The target is a PspA/IM30 family protein from Nostoc.

Target sequence: MKSWEQKVSEAQNEVLCSKPNTSEVSPTFISFEYKDVDISVEYKNVDVSIDDELEQLKALMLPPKPQEQTKAQKDSNVLLLEAIHETQEALKTAVINKECIHKNYEQAQEEVKLWNKYAHIALKNNDDNLAIKAVLKKKVQNKIALTLQTQLQQQEAIVAVLKQNLMTLENFKKTLGNDTKL

Starting binder sequence: NSSDEENEELDAMIEKALTKMPEVLEALYDIVMESGDEDKIEEIKETMKKFKKNVKIIKKIKSQ

In silico complex, binder last:
């Protein structure tokens, strides 16, 4: 039992040396260009009423917004600065969460490799009980890794959306600053 | 992901940030329409379309 834990440590070192092709560690490539899915192009070709787009945006965003007859007193500079601040905070937290998911994914992948090598060693030693245990642990870690990979892809999409929104808001901030000198 | 509470807080932060965008876009549209600047009007229209699509992406992800 304890001696094969030493063999696992040695096998772990060999895996690091022998797998240059495992640079697919960049599931960060999950910027699968979801934002490049032609959506802006197709919407460009459809000239839709701005009021309709605004109402659709509001319906997508909120549970019941109190649509009082109060025409919101909008200091557009205040609204813009609030939106920038909230987007920056959300983006910062989303990036931290993404990095946490990525780290957990890498750990699960290392566990998959570890238990796979251990199962192989146990089979060579005719230790069927240990081989079965190693295969079961590998199976658990592989399921965790696949789940984390999906979560990482989703988090990358959220980060990309927040970055795009922030760029848009900063661009409008420059436009308003030039006119109002704020 | 260490806890459901941390994920709920991030979701609330994202929702709060996205909720501000329609109000900002409405205020900017009003300003740009009065200016008569056709290029800026088209920019706002395109931005609304991009934001709408981005919001749908986030809502689809969170419903999974």
């Amino acid at each position: 039992m304890k001696s094969w834990e030493q063999k696992v440590s040695e096998a772990q070192n060999e895996v690091l040396c022998s797998k240059p092709n495992t640079s697919e560690v960049s599931p960060t490539f999950i910027s699968f260009e979801y934002k490049d899915v032609d959506i802006s192009v197709e919407y460009k070709n459809v000239d839709v009423s701005i009021d309709d787009e605004l109402e659709q945006l509001k319906a997508l965003m909120l549970p019941p917004k109190p649509q009082e007859q109060t025409k919101a007193q909008k200091d557009s500079n205040v609204l813009l600065l609030e939106a920038i601040h909230e987007t920056q905070e959300a983006l910062k937290t989303a990036v931290i969460n993404k990095e946490c998911i990525h780290k957990n994914y890498e750990q699960a992948q290392e566990e998959v490799k570890l238990w796979n090598k251990y199962a192989h060693i146990a089979l060579k030693n005719n230790d069927d009980n240990l081989a079965i245990k190693a295969v079961l642990k590998k199976k658990v870690q592989n399921k965790i890794a696949l789940t984390l990979q999906t979560q990482l892809q989703q988090q990358e999409a959220i980060v990309a959306v927040l970055k795009q929104n922030l760029m848009t808001l900063e661009n409008f901030k420059k436009t308003l600053g030039n006119d109002t000198k704020l | 992901n260490s806890s459901d509470e941390e994920n709920e807080e991030l979701d609330a932060m994202i929702e709060k940030a996205l909720t501000k965008m329609p109000e900002v876009l409405e205020a900017l549209y009003d300003i740009v329409m009065e200016s008569g600047d056709e290029d800026k009007i088209e920019e706002i229209k395109e931005t609304m379309k991009k934001f709408k699509k981005n919001v749908k992406i986030i809502k689809k992800i969170k419903s999974q």

All structures and effects described here are computed predictions for the binding interface, not measurements.

The first mutant makes E43F and Q64L in the starting binder, which is the template until a better design replaces it. Glu43 grazes target Asn171 and Phe172, and the terminal Gln64 hydrogen-bonds to target Gln154. Compared with the template, the mutant shows a predicted loss of affinity and is dropped. The binder shifts, and Phe43 and Leu25 pack against target Phe172, but Leu64 finds no partner. The lost hydrogen bond may outweigh the new packing, though the changes are not tested separately.

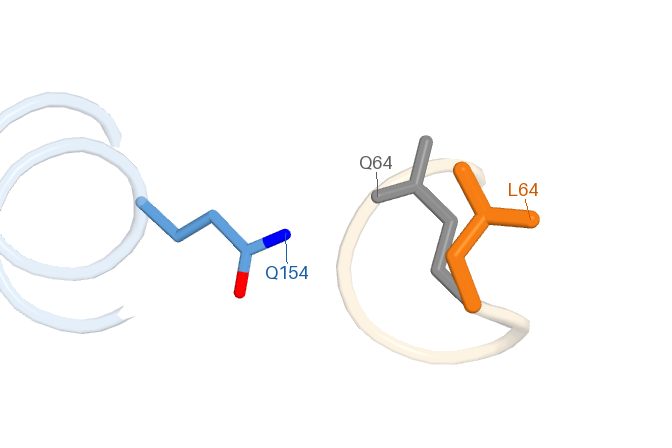
Q64L beside target Gln154, with the old side chain in gray, the new one in orange and target residues in blue. Throughout, dashed lines are the polar contacts of just the one model drawn; the text goes by what most predictions agree on, which may be fewer bonds.

Next come L18Q and T47A. Leu18, in the binder's first helix, rests on target Met61, while Thr47, in the second, touches target Thr168 and Phe172. The predicted effect on affinity is beneficial, and this mutant becomes the template. Gln18 has no steady contact, and Ala47 keeps only Phe172. The binder repositions, adding a salt bridge from Lys40 to target Asp179 and a hydrogen bond from Asn54 to target Asn165. A smaller residue 47 may permit this seating, but either change could be responsible.

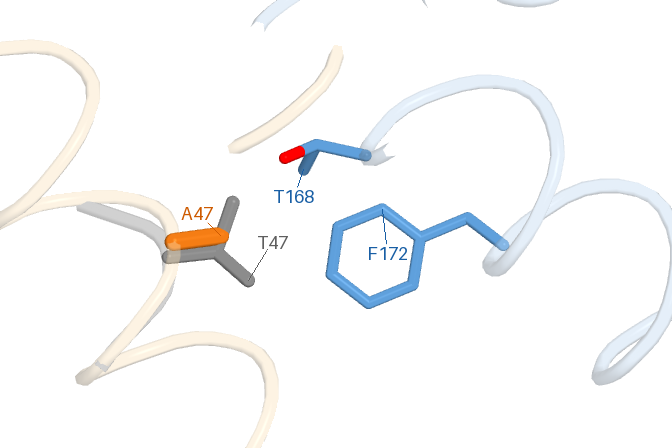
T47A with target Thr168 and Phe172.

K59R alters a second-helix lysine with no steady target contact. The variant is predicted to bind about as well, so the template stands. Arg59 packs on target Leu60 and hydrogen-bonds to its backbone, evidently to little net benefit.

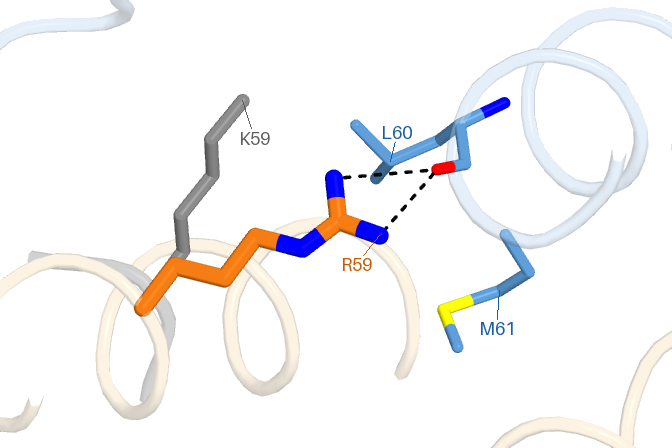
K59R with target Leu60 and Met61.

E26Q removes the charge from a first-helix residue that makes no lasting contact in the template. This sequence is expected to bind with unchanged tightness and is not kept. Gln26 hydrogen-bonds to target Lys58, but such a bond, if exposed to water, may be worth little.

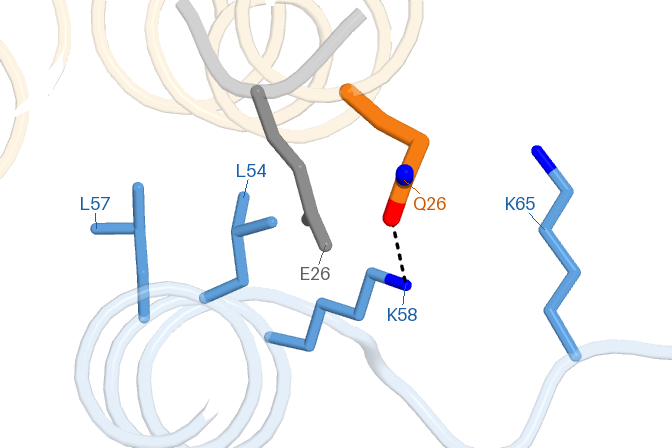
E26Q with target Leu54, Leu57, Lys58 and Lys65.

S63T adds a methyl group near the binder's C-terminus, where Ser63 has no steady partner. The change keeps predicted affinity at the template's level and is set aside. Thr63 also makes no contact, which probably explains the indifference.

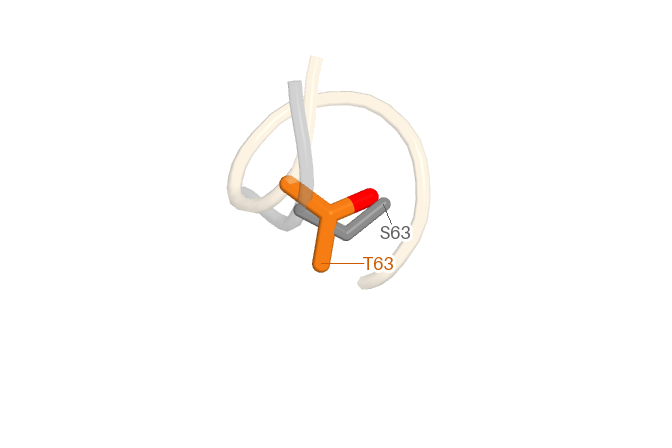
S63T, with no target residue near enough to be drawn.

A17G and E26K both lie in the first helix. Ala17 packs against target Glu86, while Glu26 is unengaged. Relative to the template, the mutant shows a large predicted loss of affinity and is discarded. Lys26 reaches target Leu60, but Gly17 only brushes the target, and binder Leu10 and Met13 lose packing on target Glu89, Ala90 and Ala94. Glycine removes a methyl group and favors helices poorly, so it may loosen this stretch, although the charge reversal could also contribute.

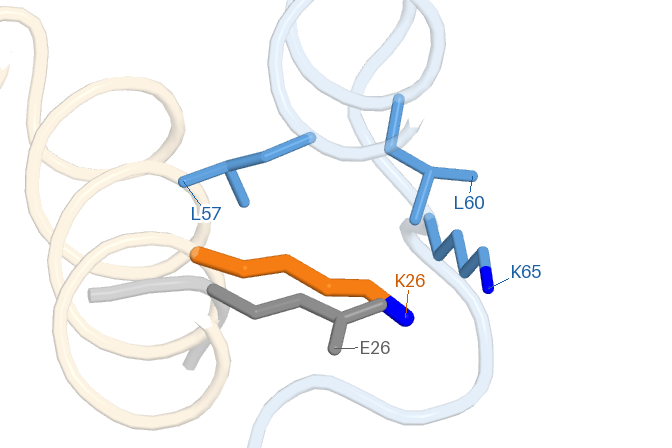
E26K with target Leu57, Leu60 and Lys65.

I31E places an acid in the first helix, where Ile31 just reaches target Ser76. The modelled effect on affinity is favorable, and the change enters the template. Glu31 hydrogen-bonds to Ser76, despite the nearby negative charge of target Asp75 and the loss of Lys40's salt bridge. A polar side chain appears to suit this hydroxyl better than a barely used hydrophobic one.

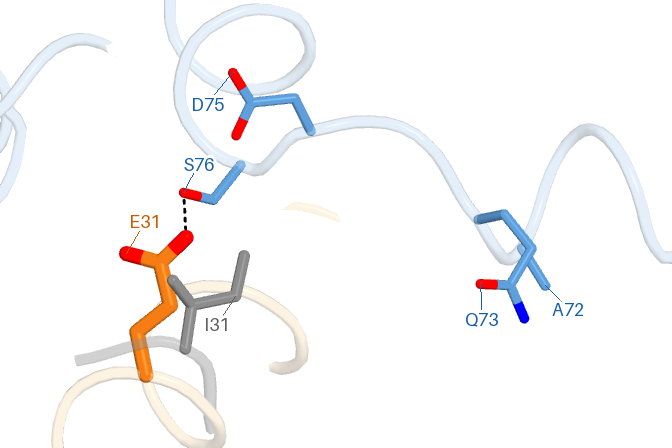
I31E with target Ala72, Gln73, Asp75 and Ser76.

The next mutant combines Y29L, K40E and F51L. Tyr29 lies against target Ile50, Lys40 against Leu176, and Phe51 against Asn165. This variant is predicted to bind far worse, and the template is retained. Leu29 loses its contact, Glu40 only skims target Thr175, and Leu51 still touches Asn165. Shrinking both aromatics may disturb the packing between the binder's helices, and an acid may be unwelcome near target Asp179, but these causes cannot be separated.

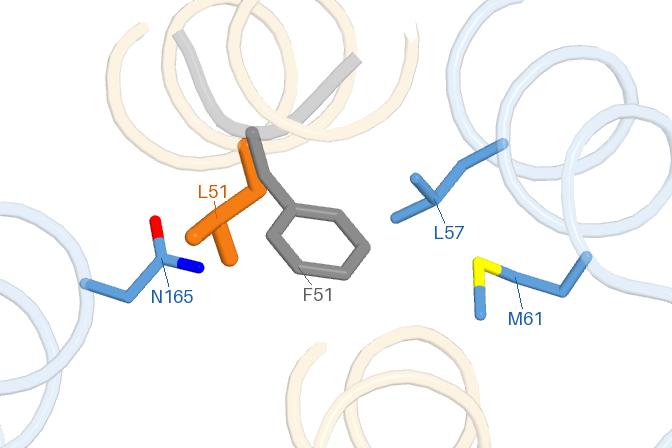
F51L with target Leu57, Met61 and Asn165.

M21F, V24F and I44V alter neighboring hydrophobic contacts. Met21 touches target Leu169, Val24 touches Leu79 and Leu80, and Ile44 touches Phe172 and Leu176. The sequence containing them is predicted to bind more tightly and becomes the template. Phe21 spreads over target Asn165, Thr168 and Leu169. Phe24 retains the valine's partners and adds Ser76, Leu169, Phe172 and Leu176, bridging two target helices. Val44 keeps only Phe172, and Glu31 gains a hydrogen bond to the Ser76 backbone. The rings probably cover this largely nonpolar surface more completely, though this mutant alone cannot apportion the credit.

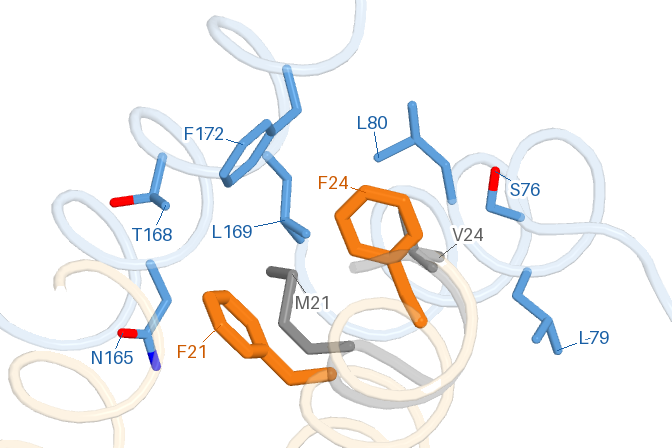
V24F and M21F with target Ser76, Leu79, Leu80, Asn165, Thr168, Leu169 and Phe172.

I61V trims a residue near the end of the second helix that packs on target Gln154, Ala157 and Ile158. Predicted affinity stays at baseline, and the template is unchanged. Val61 gives up Ala157 but holds the others, apparently enough for this site.

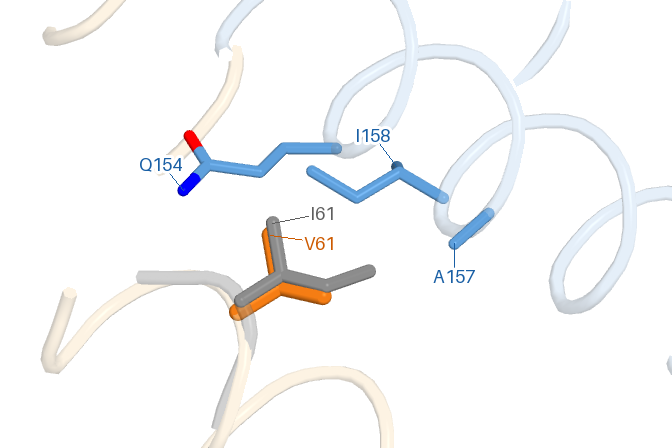
I61V with target Gln154, Ala157 and Ile158.

K52G and I61K are made together. Lys52 grazes target Tyr34, while Ile61 sits on the patch around target Ile158. In comparison with the template, the mutant shows lower computed affinity and is not adopted. Gly52 barely meets target Leu57, and Lys61 only brushes the isoleucine's partners. Since valine is tolerated at 61, the trouble may be a charged, flexible chain on this patch, or the glycine may weaken the helix.

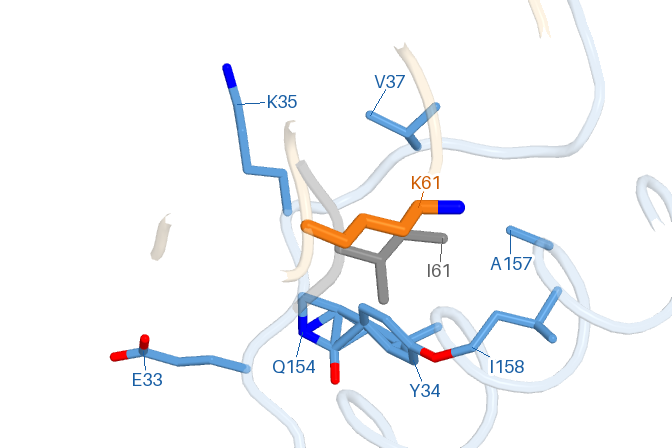
I61K with target Glu33, Tyr34, Lys35, Val37, Gln154, Ala157 and Ile158.

A47S and I58P both fall in the second helix, where Ala47 touches target Phe172 and Ile58 touches Val161. Their predicted effect on affinity is detrimental, so neither is kept. Ser47 still meets Phe172, but Pro58 loses its contact, Asn54 loses its bond to target Asn165, and Ile61 leaves target Ile158. Proline cannot donate a helical backbone hydrogen bond, making it the likelier cause.

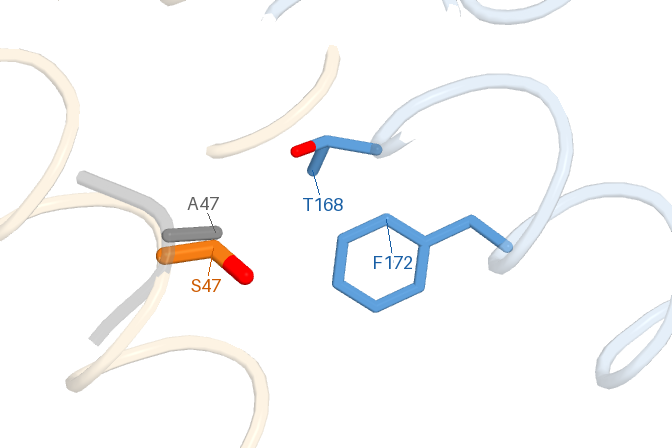
A47S with target Thr168 and Phe172.

Another mutant carries F24V, I58V and K62I. Phe24 spans the target's leucine-rich patch, Ile58 rests on target Val161, and Lys62 has no steady partner. The variant is predicted to bind much worse and is abandoned. Val24 reaches only target Leu79 and Leu80, and Glu31 loses its backbone hydrogen bond. Val58 touches target Ile158 and Val161, while Ile62 remains unengaged. The missing ring is the most visible deficit.

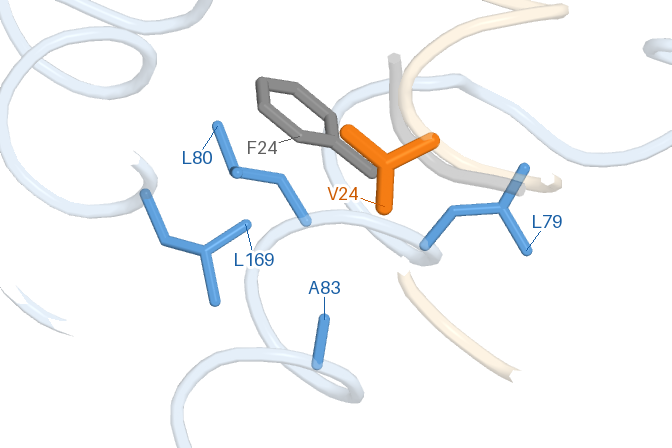
F24V in the triple mutant, with target Leu79, Leu80, Ala83 and Leu169.

F24V is then made alone, replacing the ring that extends from target Ser76 across to Leu176. This sequence is expected to bind more loosely, so Phe24 stays. Valine again holds only Leu79 and Leu80, and Glu31's backbone bond again disappears. This isolates the phenylalanine's benefit, probably from bridging the two target helices. The drop is smaller than in the triple mutant, suggesting that I58V, K62I or both add a cost that their contacts do not explain.

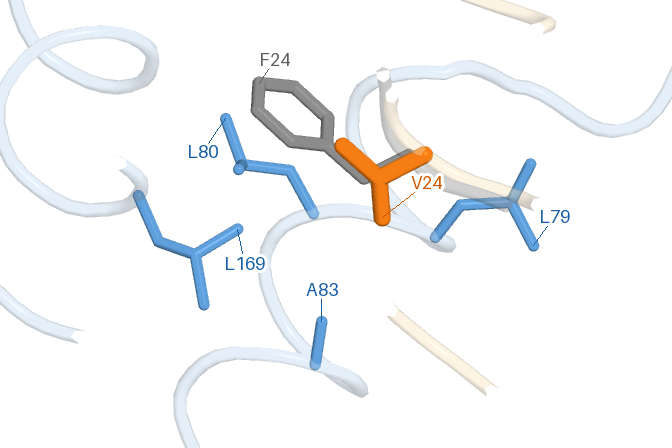
F24V alone, with target Leu79, Leu80, Ala83 and Leu169.

L28N and A47G change one residue in each helix. Leu28 packs on target Phe172 and Leu176, and Ala47 on Phe172. With the template as baseline, the pair lowers predicted affinity and is left behind. Asn28 meets target Ser76 instead, Gly47 hardly touches the target, and binder Phe21 and Phe24 each lose some packing. Both changes withdraw nonpolar surface from around Phe172, a plausible shared cause.

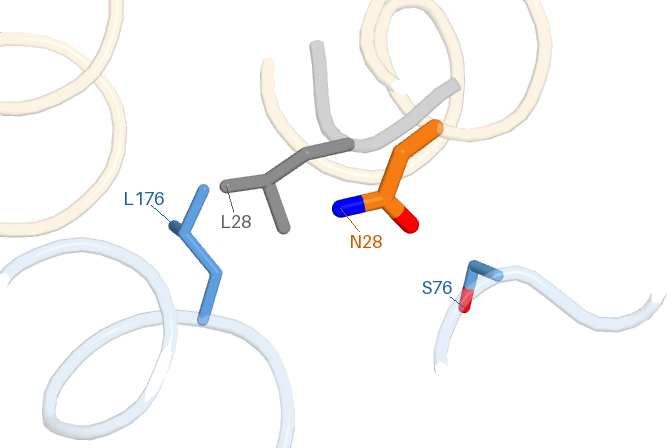
L28N with target Ser76 and Leu176.

K40Y replaces a second-helix lysine that, in the present template, forms a salt bridge with target Asp179. The mutant shows essentially no change in predicted affinity, and the template stands. Tyr40 packs on target Phe172 and Thr175, perhaps making up for the lost ion pair.

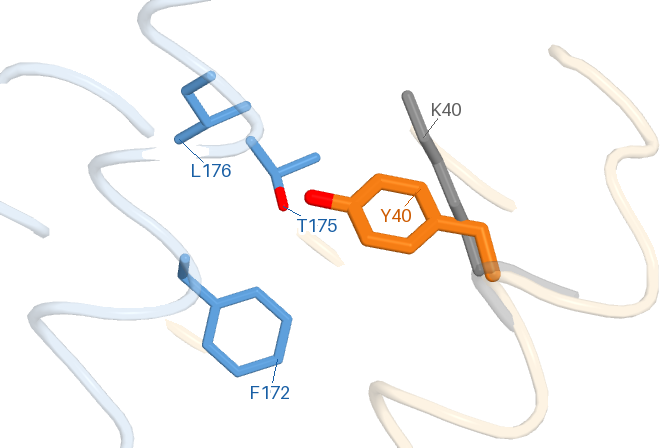
K40Y with target Phe172, Thr175 and Leu176.

The best design carries L18Q, M21F, V24F, I31E, I44V and T47A. Its interface is modelled with confidence, and it is predicted to bind far better than the starting binder.

Final binder sequence: NSSDEENEELDAMIEKAQTKFPEFLEALYDEVMESGDEDKIEEVKEAMKKFKKNVKIIKKIKSQ

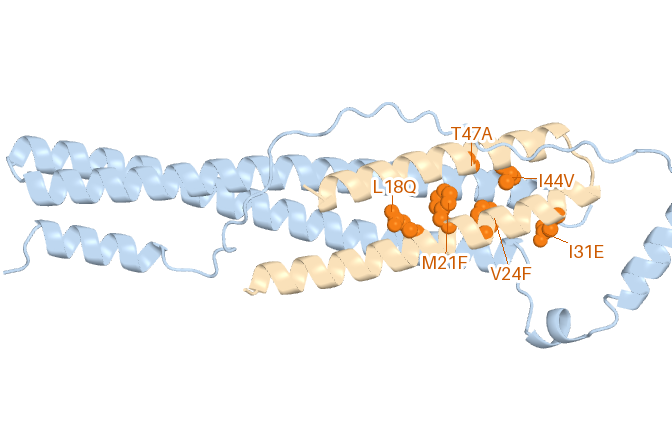
The final complex, with the target in pale blue, the binder in pale orange and side chains that differ from the start as orange spheres.

For this target, the predictions favor hydrophobic coverage of the surface formed by Leu79, Leu80, Leu169, Phe172 and Leu176. The clearest requirement is a large ring at binder position 24, where phenylalanine outperforms valine. Phe21, Leu25, Leu28, Val44 and Ala47 surround it, though their individual contributions are not isolated. Further along, binder Leu10, Met13 and Ala17 pack on the target helix from Glu86 to Ala94, while Ile58 and either isoleucine or valine at 61 cover target Val161 and Ile158.

Among polar contacts, the predictions favor Glu31 hydrogen-bonding to target Ser76. The best design also pairs binder Lys16 and Lys20 with target Glu86 and Glu82, and Asn54 with Gln164 and Asn165. Position 40 accepts lysine or tyrosine, and conservative changes at 26, 59 and 63 matter little. Glycine or proline within the helices, and polar replacements for Leu28 or Ile61, appear only in mutants with weaker predicted binding and, although always tested alongside other changes, are best avoided.